A tryptophan was the most distinctive residue of this binding site: a broad aromatic side chain on a helix, able both to be packed against and to hydrogen-bond. Around it lay an arginine, several aliphatic side chains and, on a neighboring loop, an aspartate between two valines. The target was a DUF2795 domain-containing protein from Brevibacterium, and the binder was a small helical protein of 82 residues. Structures and binding effects alike were computed here; nothing was measured.

Target sequence: MDPVTRLELVRAISSAFGSTSVSSTQLIEAARTAHARKEVLETLSQVDPDASFRTVRDLWTVFPEMPVDV
Starting binder sequence: MSAEDILAEAERLLEEQKRMSEEEVKRRLREIREKAEEFKKSNPKLGKRLYNLLELAILEGKGESVAQTLRSVIRHLKEAIQ

The tryptophan was target Trp60. Near it on the target's helices were Arg6, Leu7, Val10, Arg11, Ser14, Val56 and Arg57, and the loop supplied Val68, Asp69 and Val70. The starting binder met this surface mostly with its third helix. Binder Leu56 was packed among target Arg6, Leu7, Val10 and Val68, and binder Leu59 lay against target Val10. Polar contacts surrounded this greasy center: binder Glu60 hydrogen-bonded to target Trp60, binder Glu55 formed a salt bridge with target Arg11, and binder Asn52 hydrogen-bonded to target Asp69. Each mutant below was compared with the best design so far, which at first was this starting binder.

The first mutant carried p.Glu60Lys, on helix 3. The predicted effect was negative, so the starting design stayed in place. Glu60 had hydrogen-bonded to target Trp60; with lysine, the model settled on no reliable binding position. Reversing the charge probably cost that hydrogen bond.

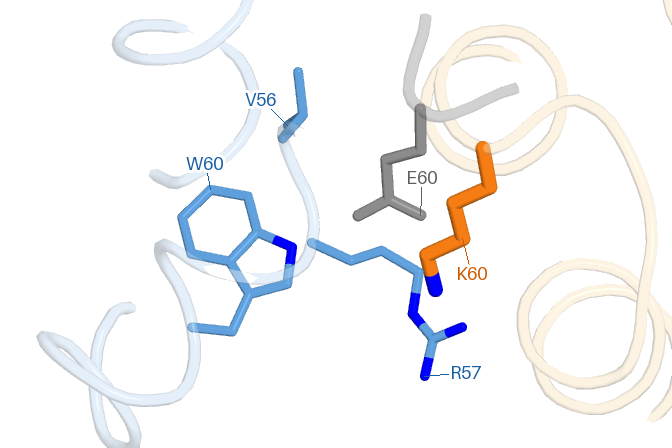
Close-up of p.Glu60Lys, laid onto the earlier design's pose, with the old side chain in gray, the new one in orange and target Val56, Arg57 and Trp60 in blue. The close-ups each come from a single predicted structure, whose polar contacts are dashed; a bond that most other predictions lack is treated as absent in the text.

Next came p.Leu56Trp, at the center of helix 3's contact surface. It was disfavored by the calculation and was not carried forward. Leucine had filled a space bordered by target Arg6, Leu7, Val10 and Val68, whereas the tryptophan mutant had no dependable pose. The likely problem was size: tryptophan is far bulkier than leucine.

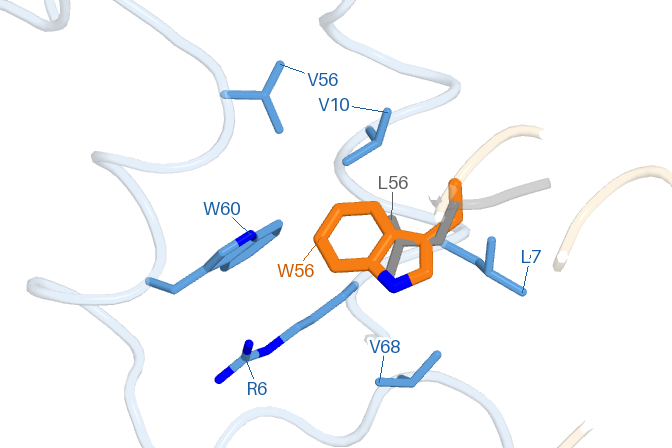
Close-up of p.Leu56Trp beside target Arg6, Leu7, Val10, Val56, Trp60 and Val68.

Two helix 3 mutations were then made together, p.Leu53Ile and p.Glu60Ala. The result was a predicted loss, and the best design so far did not change. Leu53 had only grazed target Val68, while Glu60 had hydrogen-bonded to target Trp60. Alanine's side chain cannot form that hydrogen bond, which may have mattered, but the pair was never separated and its pose was uncertain.

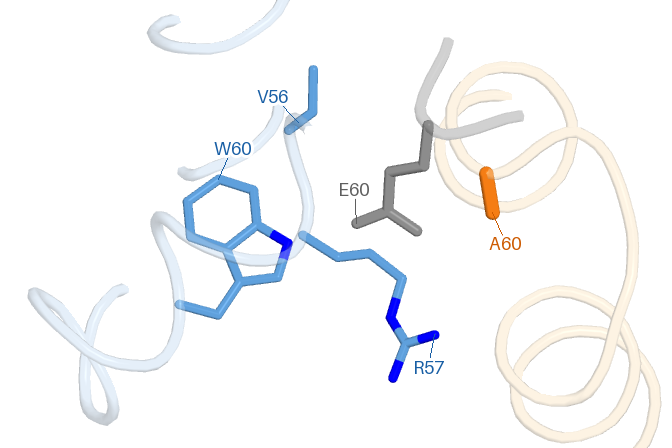
Close-up of p.Glu60Ala, laid onto the earlier design's pose, near target Val56, Arg57 and Trp60.

Another pair on the same helix followed: p.Leu56Ile and p.Glu60Gln. Again the predicted effect was negative, and neither mutation was kept. Both were mild, one changing only the shape of an aliphatic side chain and the other removing a charge while staying polar. Yet the interface could no longer be placed with confidence. Which of the two was responsible could not be told.

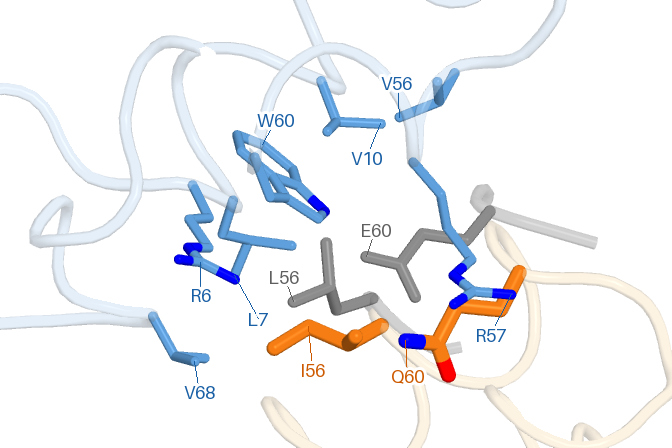
Close-up of p.Leu56Ile and p.Glu60Gln, laid onto the earlier design's pose, with target Arg6, Leu7, Val10, Val56, Arg57, Trp60 and Val68.

The next mutant, p.Leu56Glu, put a charge where leucine had been. The calculation disfavored it, and leucine was retained. The old side chain had rested on target Leu7, Val10 and Val68 as well as Arg6; the new one gave no trustworthy pose. A negative charge among mostly aliphatic neighbors was probably poorly accommodated, even with an arginine close by.

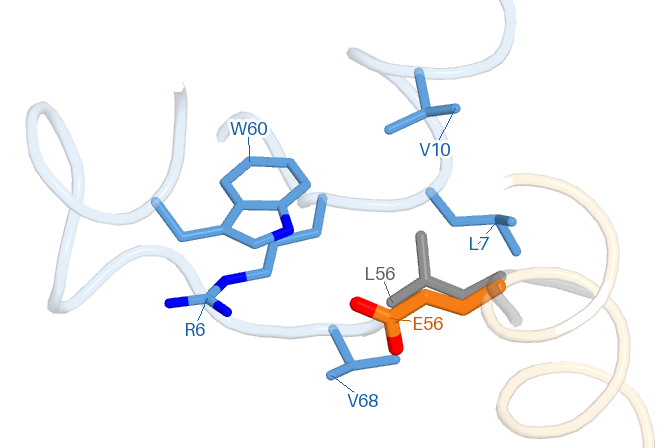
Close-up of p.Leu56Glu, laid onto the earlier design's pose, beside target Arg6, Leu7, Val10, Trp60 and Val68.

With p.Glu60Trp, an aromatic side chain was set opposite the target's own tryptophan. This brought a predicted loss, and the design was left as it was. One might have hoped for stacking between rings, but no firm pose emerged to show it. Bulk and the loss of glutamate's charge were both plausible causes.

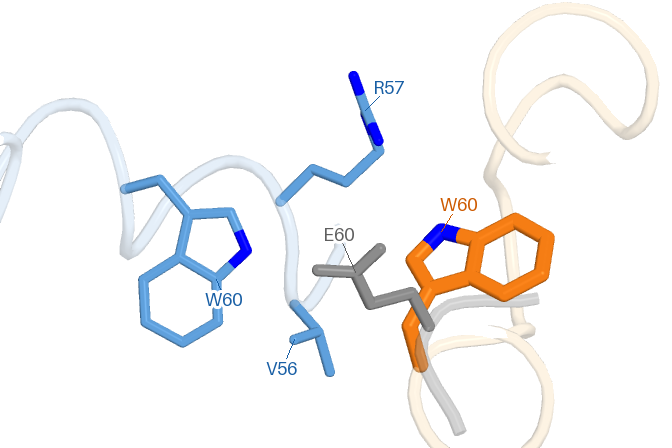
Close-up of p.Glu60Trp near target Val56, Arg57 and Trp60.

Attention moved to helix 4 with p.Gln68Ala and p.Glu79Lys, introduced together. Here there was a predicted gain, and this mutant became the best design so far. Neither original side chain had held a steady contact with the target. Afterward, Ala68 just brushed target Arg57 and Lys79 still made no lasting contact. The contacts therefore did not explain the improvement, nor did they show which mutation supplied it.

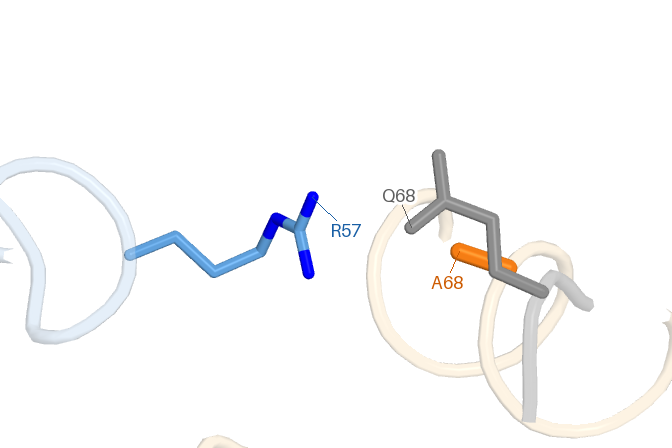
Close-up of p.Gln68Ala near target Arg57.

On that new background, p.Leu53Pro was placed within helix 3. The predicted effect was strongly negative, and the mutation was dropped. Leu53 had made only a glancing contact with target Val68, so losing that contact seemed too small a cause. Proline disrupts helices, and distortion of the helix carrying much of the interface was the likelier reason.

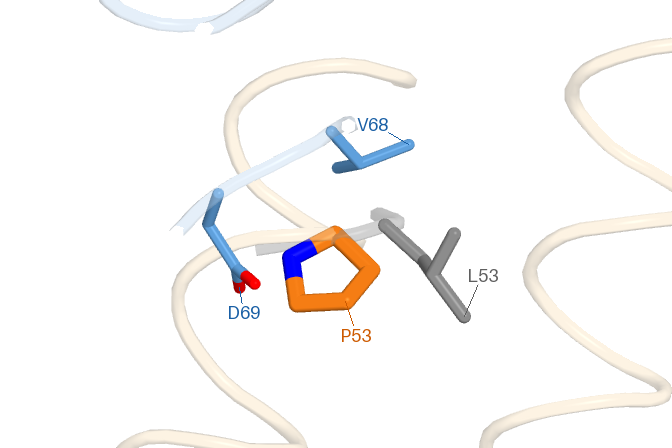
Close-up of p.Leu53Pro near target Val68 and Asp69.

Two neighbors on helix 3 changed next, p.Glu55Leu and p.Leu56Phe. Together they were disfavored by the calculation and were not adopted. Leu55 gave up the salt bridge with target Arg11, while Phe56 kept leucine's neighbors and added target Trp60. The whole pose also shifted: binder Asn52 lost its contacts with target Leu7 and Asp69, while binder Glu22 gained a salt bridge with target Arg57. Lost polar contacts may have outweighed the extra aromatic packing, though the two mutations could not be judged separately.

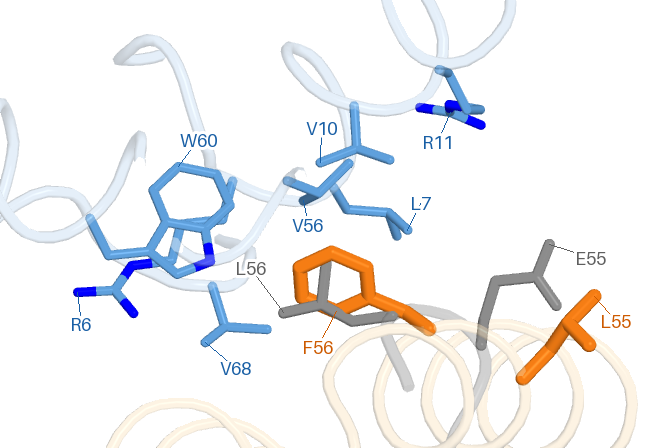
Close-up of p.Glu55Leu and p.Leu56Phe with target Arg6, Leu7, Val10, Arg11, Val56, Trp60 and Val68.

Then p.Glu55Lys was tested alone, reversing the charge at position 55. It gave a large predicted gain and became the best design so far. This was surprising, because glutamate's salt bridge with target Arg11 disappeared and Lys55 held no steady contact of its own. The pose shifted here too. Binder Glu22 now paired with target Arg57, the backbone of binder Glu60 hydrogen-bonded to that same arginine, and binder Leu59 packed against target Val56; binder Asn52 lost its earlier contacts. The first two gains had also appeared in the previous, disfavored mutant, so they could not by themselves account for the result.

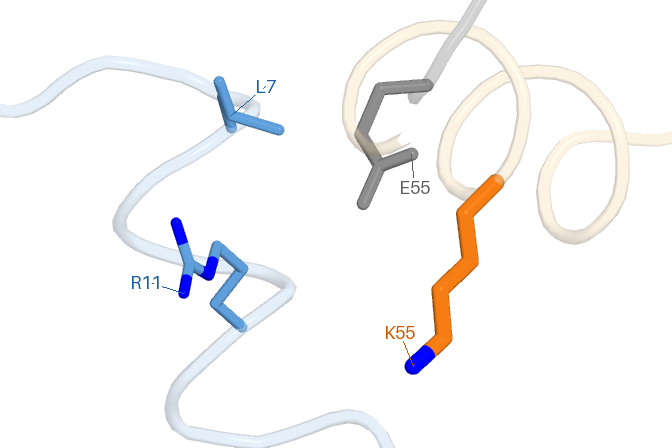
Close-up of p.Glu55Lys near target Leu7 and Arg11.

On helix 4, p.Ser72Trp replaced a small polar residue with a very large one. The calculation disfavored it strongly, and serine stayed. Ser72 had rested on target Val68 and hydrogen-bonded to target Asp69, but the tryptophan mutant had no confident placement. Serine's small size probably suited this close approach to the loop.

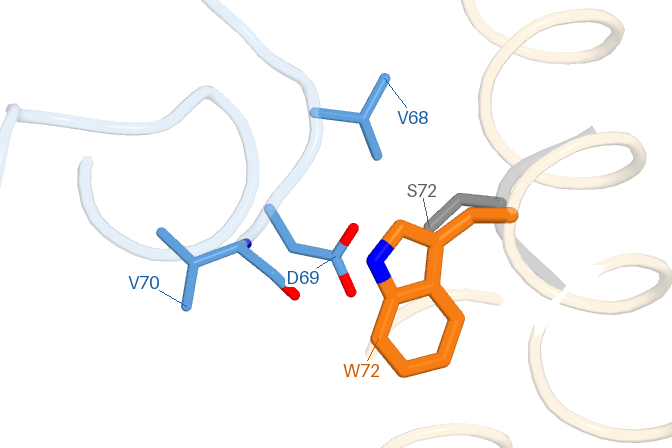
Close-up of p.Ser72Trp, laid onto the earlier design's pose, near target Val68, Asp69 and Val70.

The following mutant combined p.Glu22Asp on helix 2 with p.Ala68Met on helix 4. Its predicted effect was neutral, so the best design so far was unchanged. Asp22, one carbon shorter than glutamate, lost the salt bridge with target Arg57. Met68 packed against target Arg6 and Val68, where alanine had hardly reached. A loss and a gain may have cancelled, but the pair did not prove it.

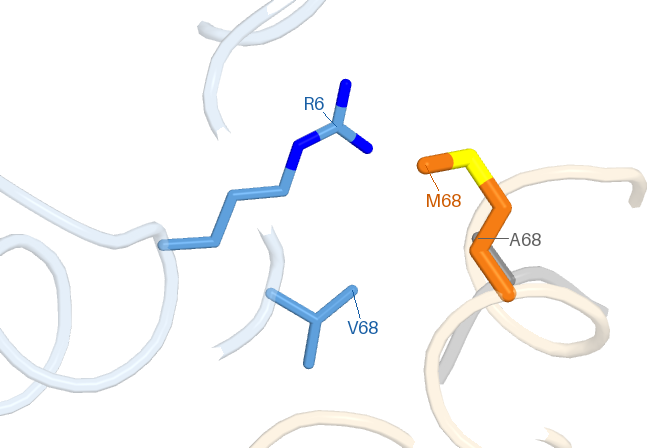
Close-up of p.Ala68Met beside target Arg6 and Val68.

Next, p.Asn52Trp on helix 3 was joined with p.Lys62Glu in the loop that follows. The outcome was a large predicted loss, and both were discarded. Trp52 packed on target Arg11, which asparagine had only skimmed. Glu62 removed a like-charge approach to target Arg57 but touched that residue less. Elsewhere, binder Leu56 lost target Leu7 and binder Ser72 lost target Val68. Bulky Trp52 may have disturbed this packing, although the share of each mutation remained unknown.

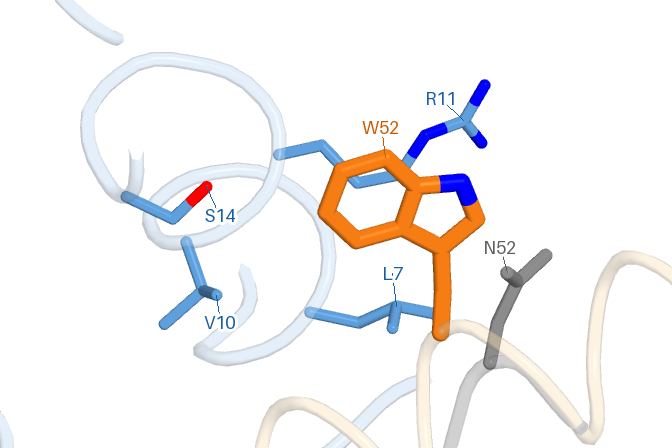
Close-up of p.Asn52Trp near target Leu7, Val10, Arg11 and Ser14.

With p.Arg75Met, a charged residue on helix 4 became a greasy one. The predicted effect was negative, and arginine was kept. Arg75 had formed a salt bridge with target Asp69, whereas Met75 found no steady partner. Binder Lys62 also lost its packing on target Arg57. Losing the opposite charge facing the aspartate was the simplest explanation.

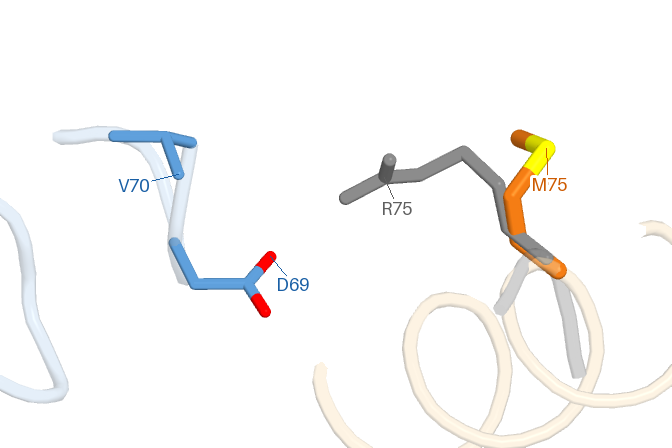
Close-up of p.Arg75Met near target Asp69 and Val70.

A return to helix 2 brought p.Glu22Tyr. It was strongly disfavored by the calculation and was not carried forward. Glutamate's salt bridge with target Arg57 could not be kept by tyrosine, and the pose became unreliable. Since the earlier aspartate mutant had lost the same salt bridge at no net predicted cost, tyrosine's bulk may have added to the harm.

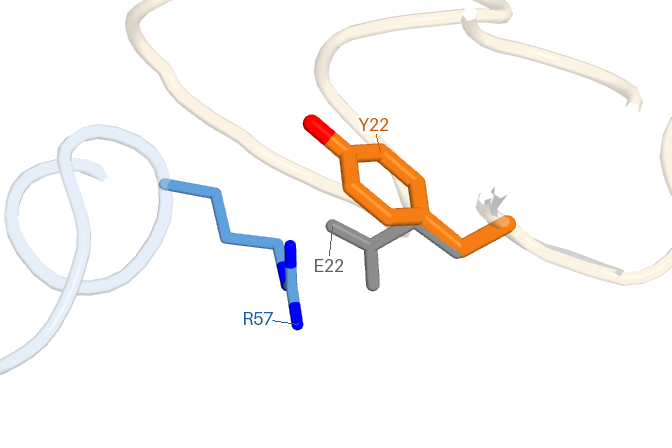
Close-up of p.Glu22Tyr, laid onto the earlier design's pose, near target Arg57.

The last mutant paired p.Glu15Ala on helix 1 with p.Lys62Ser in the loop. The calculation saw essentially no change, and the best design so far stood. Residue 15 touched nothing steadily before or after. Ser62 removed lysine's like charge from near target Arg57 but also most of its packing, two effects that may have offset each other.

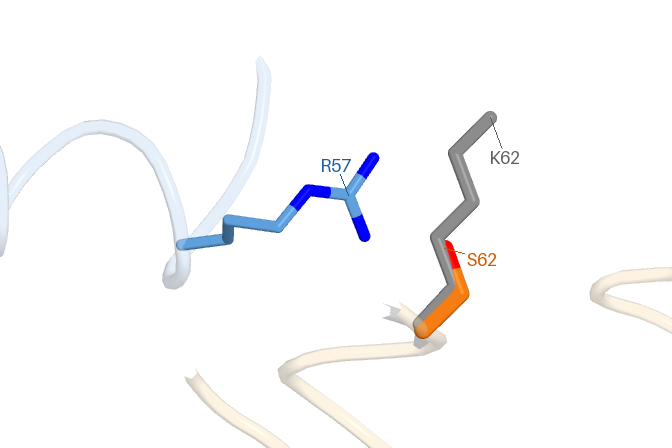
Close-up of p.Lys62Ser near target Arg57.

The overall best was therefore the starting binder with p.Gln68Ala, p.Glu79Lys and p.Glu55Lys, a large predicted gain over the start, with a confidently modelled interface.

Final binder sequence: MSAEDILAEAERLLEEQKRMSEEEVKRRLREIREKAEEFKKSNPKLGKRLYNLLKLAILEGKGESVAATLRSVIRHLKKAIQ

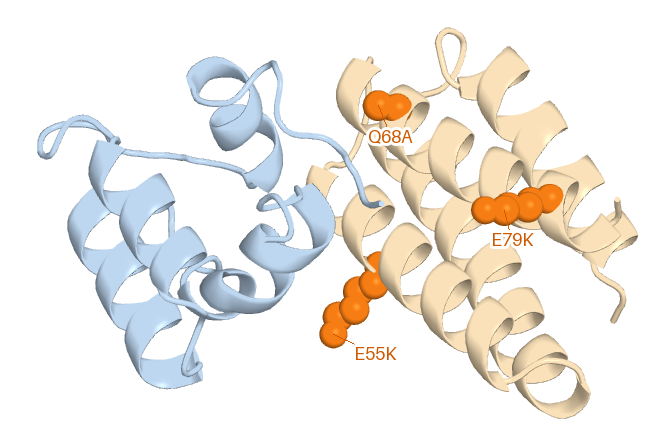
The whole final complex, with the target in pale blue, the binder in pale orange and the side chains that differ from the start as orange spheres.

What this target wanted, according to the predictions, was a greasy center framed by well-placed charges. Binder Leu56 filled that center against target Arg6, Leu7 and Val10, and leucine was favored there: tryptophan and glutamate each failed alone, while isoleucine and phenylalanine fell short only in combinations. Glu60 was best left as glutamate beside target Trp60 and Arg57, since lysine and tryptophan were disfavored singly, and alanine and glutamine in pairs.

Target Asp69 called for basic and polar partners. In the final model, binder Arg49 and Arg75 formed salt bridges with it, and Ser72 and His76 hydrogen-bonded to it; the predictions supported keeping Arg75, and keeping Ser72 small. Target Arg57 was matched by binder Glu22, where tyrosine was strongly disfavored but aspartate was tolerated alongside Met68. Lysine was clearly favored over glutamate at position 55, for reasons the contacts left open.

The predictions advised against proline in helix 3 and against large aromatic side chains at positions 22, 56, 60 and 72. Trp52 was doubtful too, though it was tried only with Glu62. Position 62 seemed more forgiving, as serine there was neutral alongside Ala15.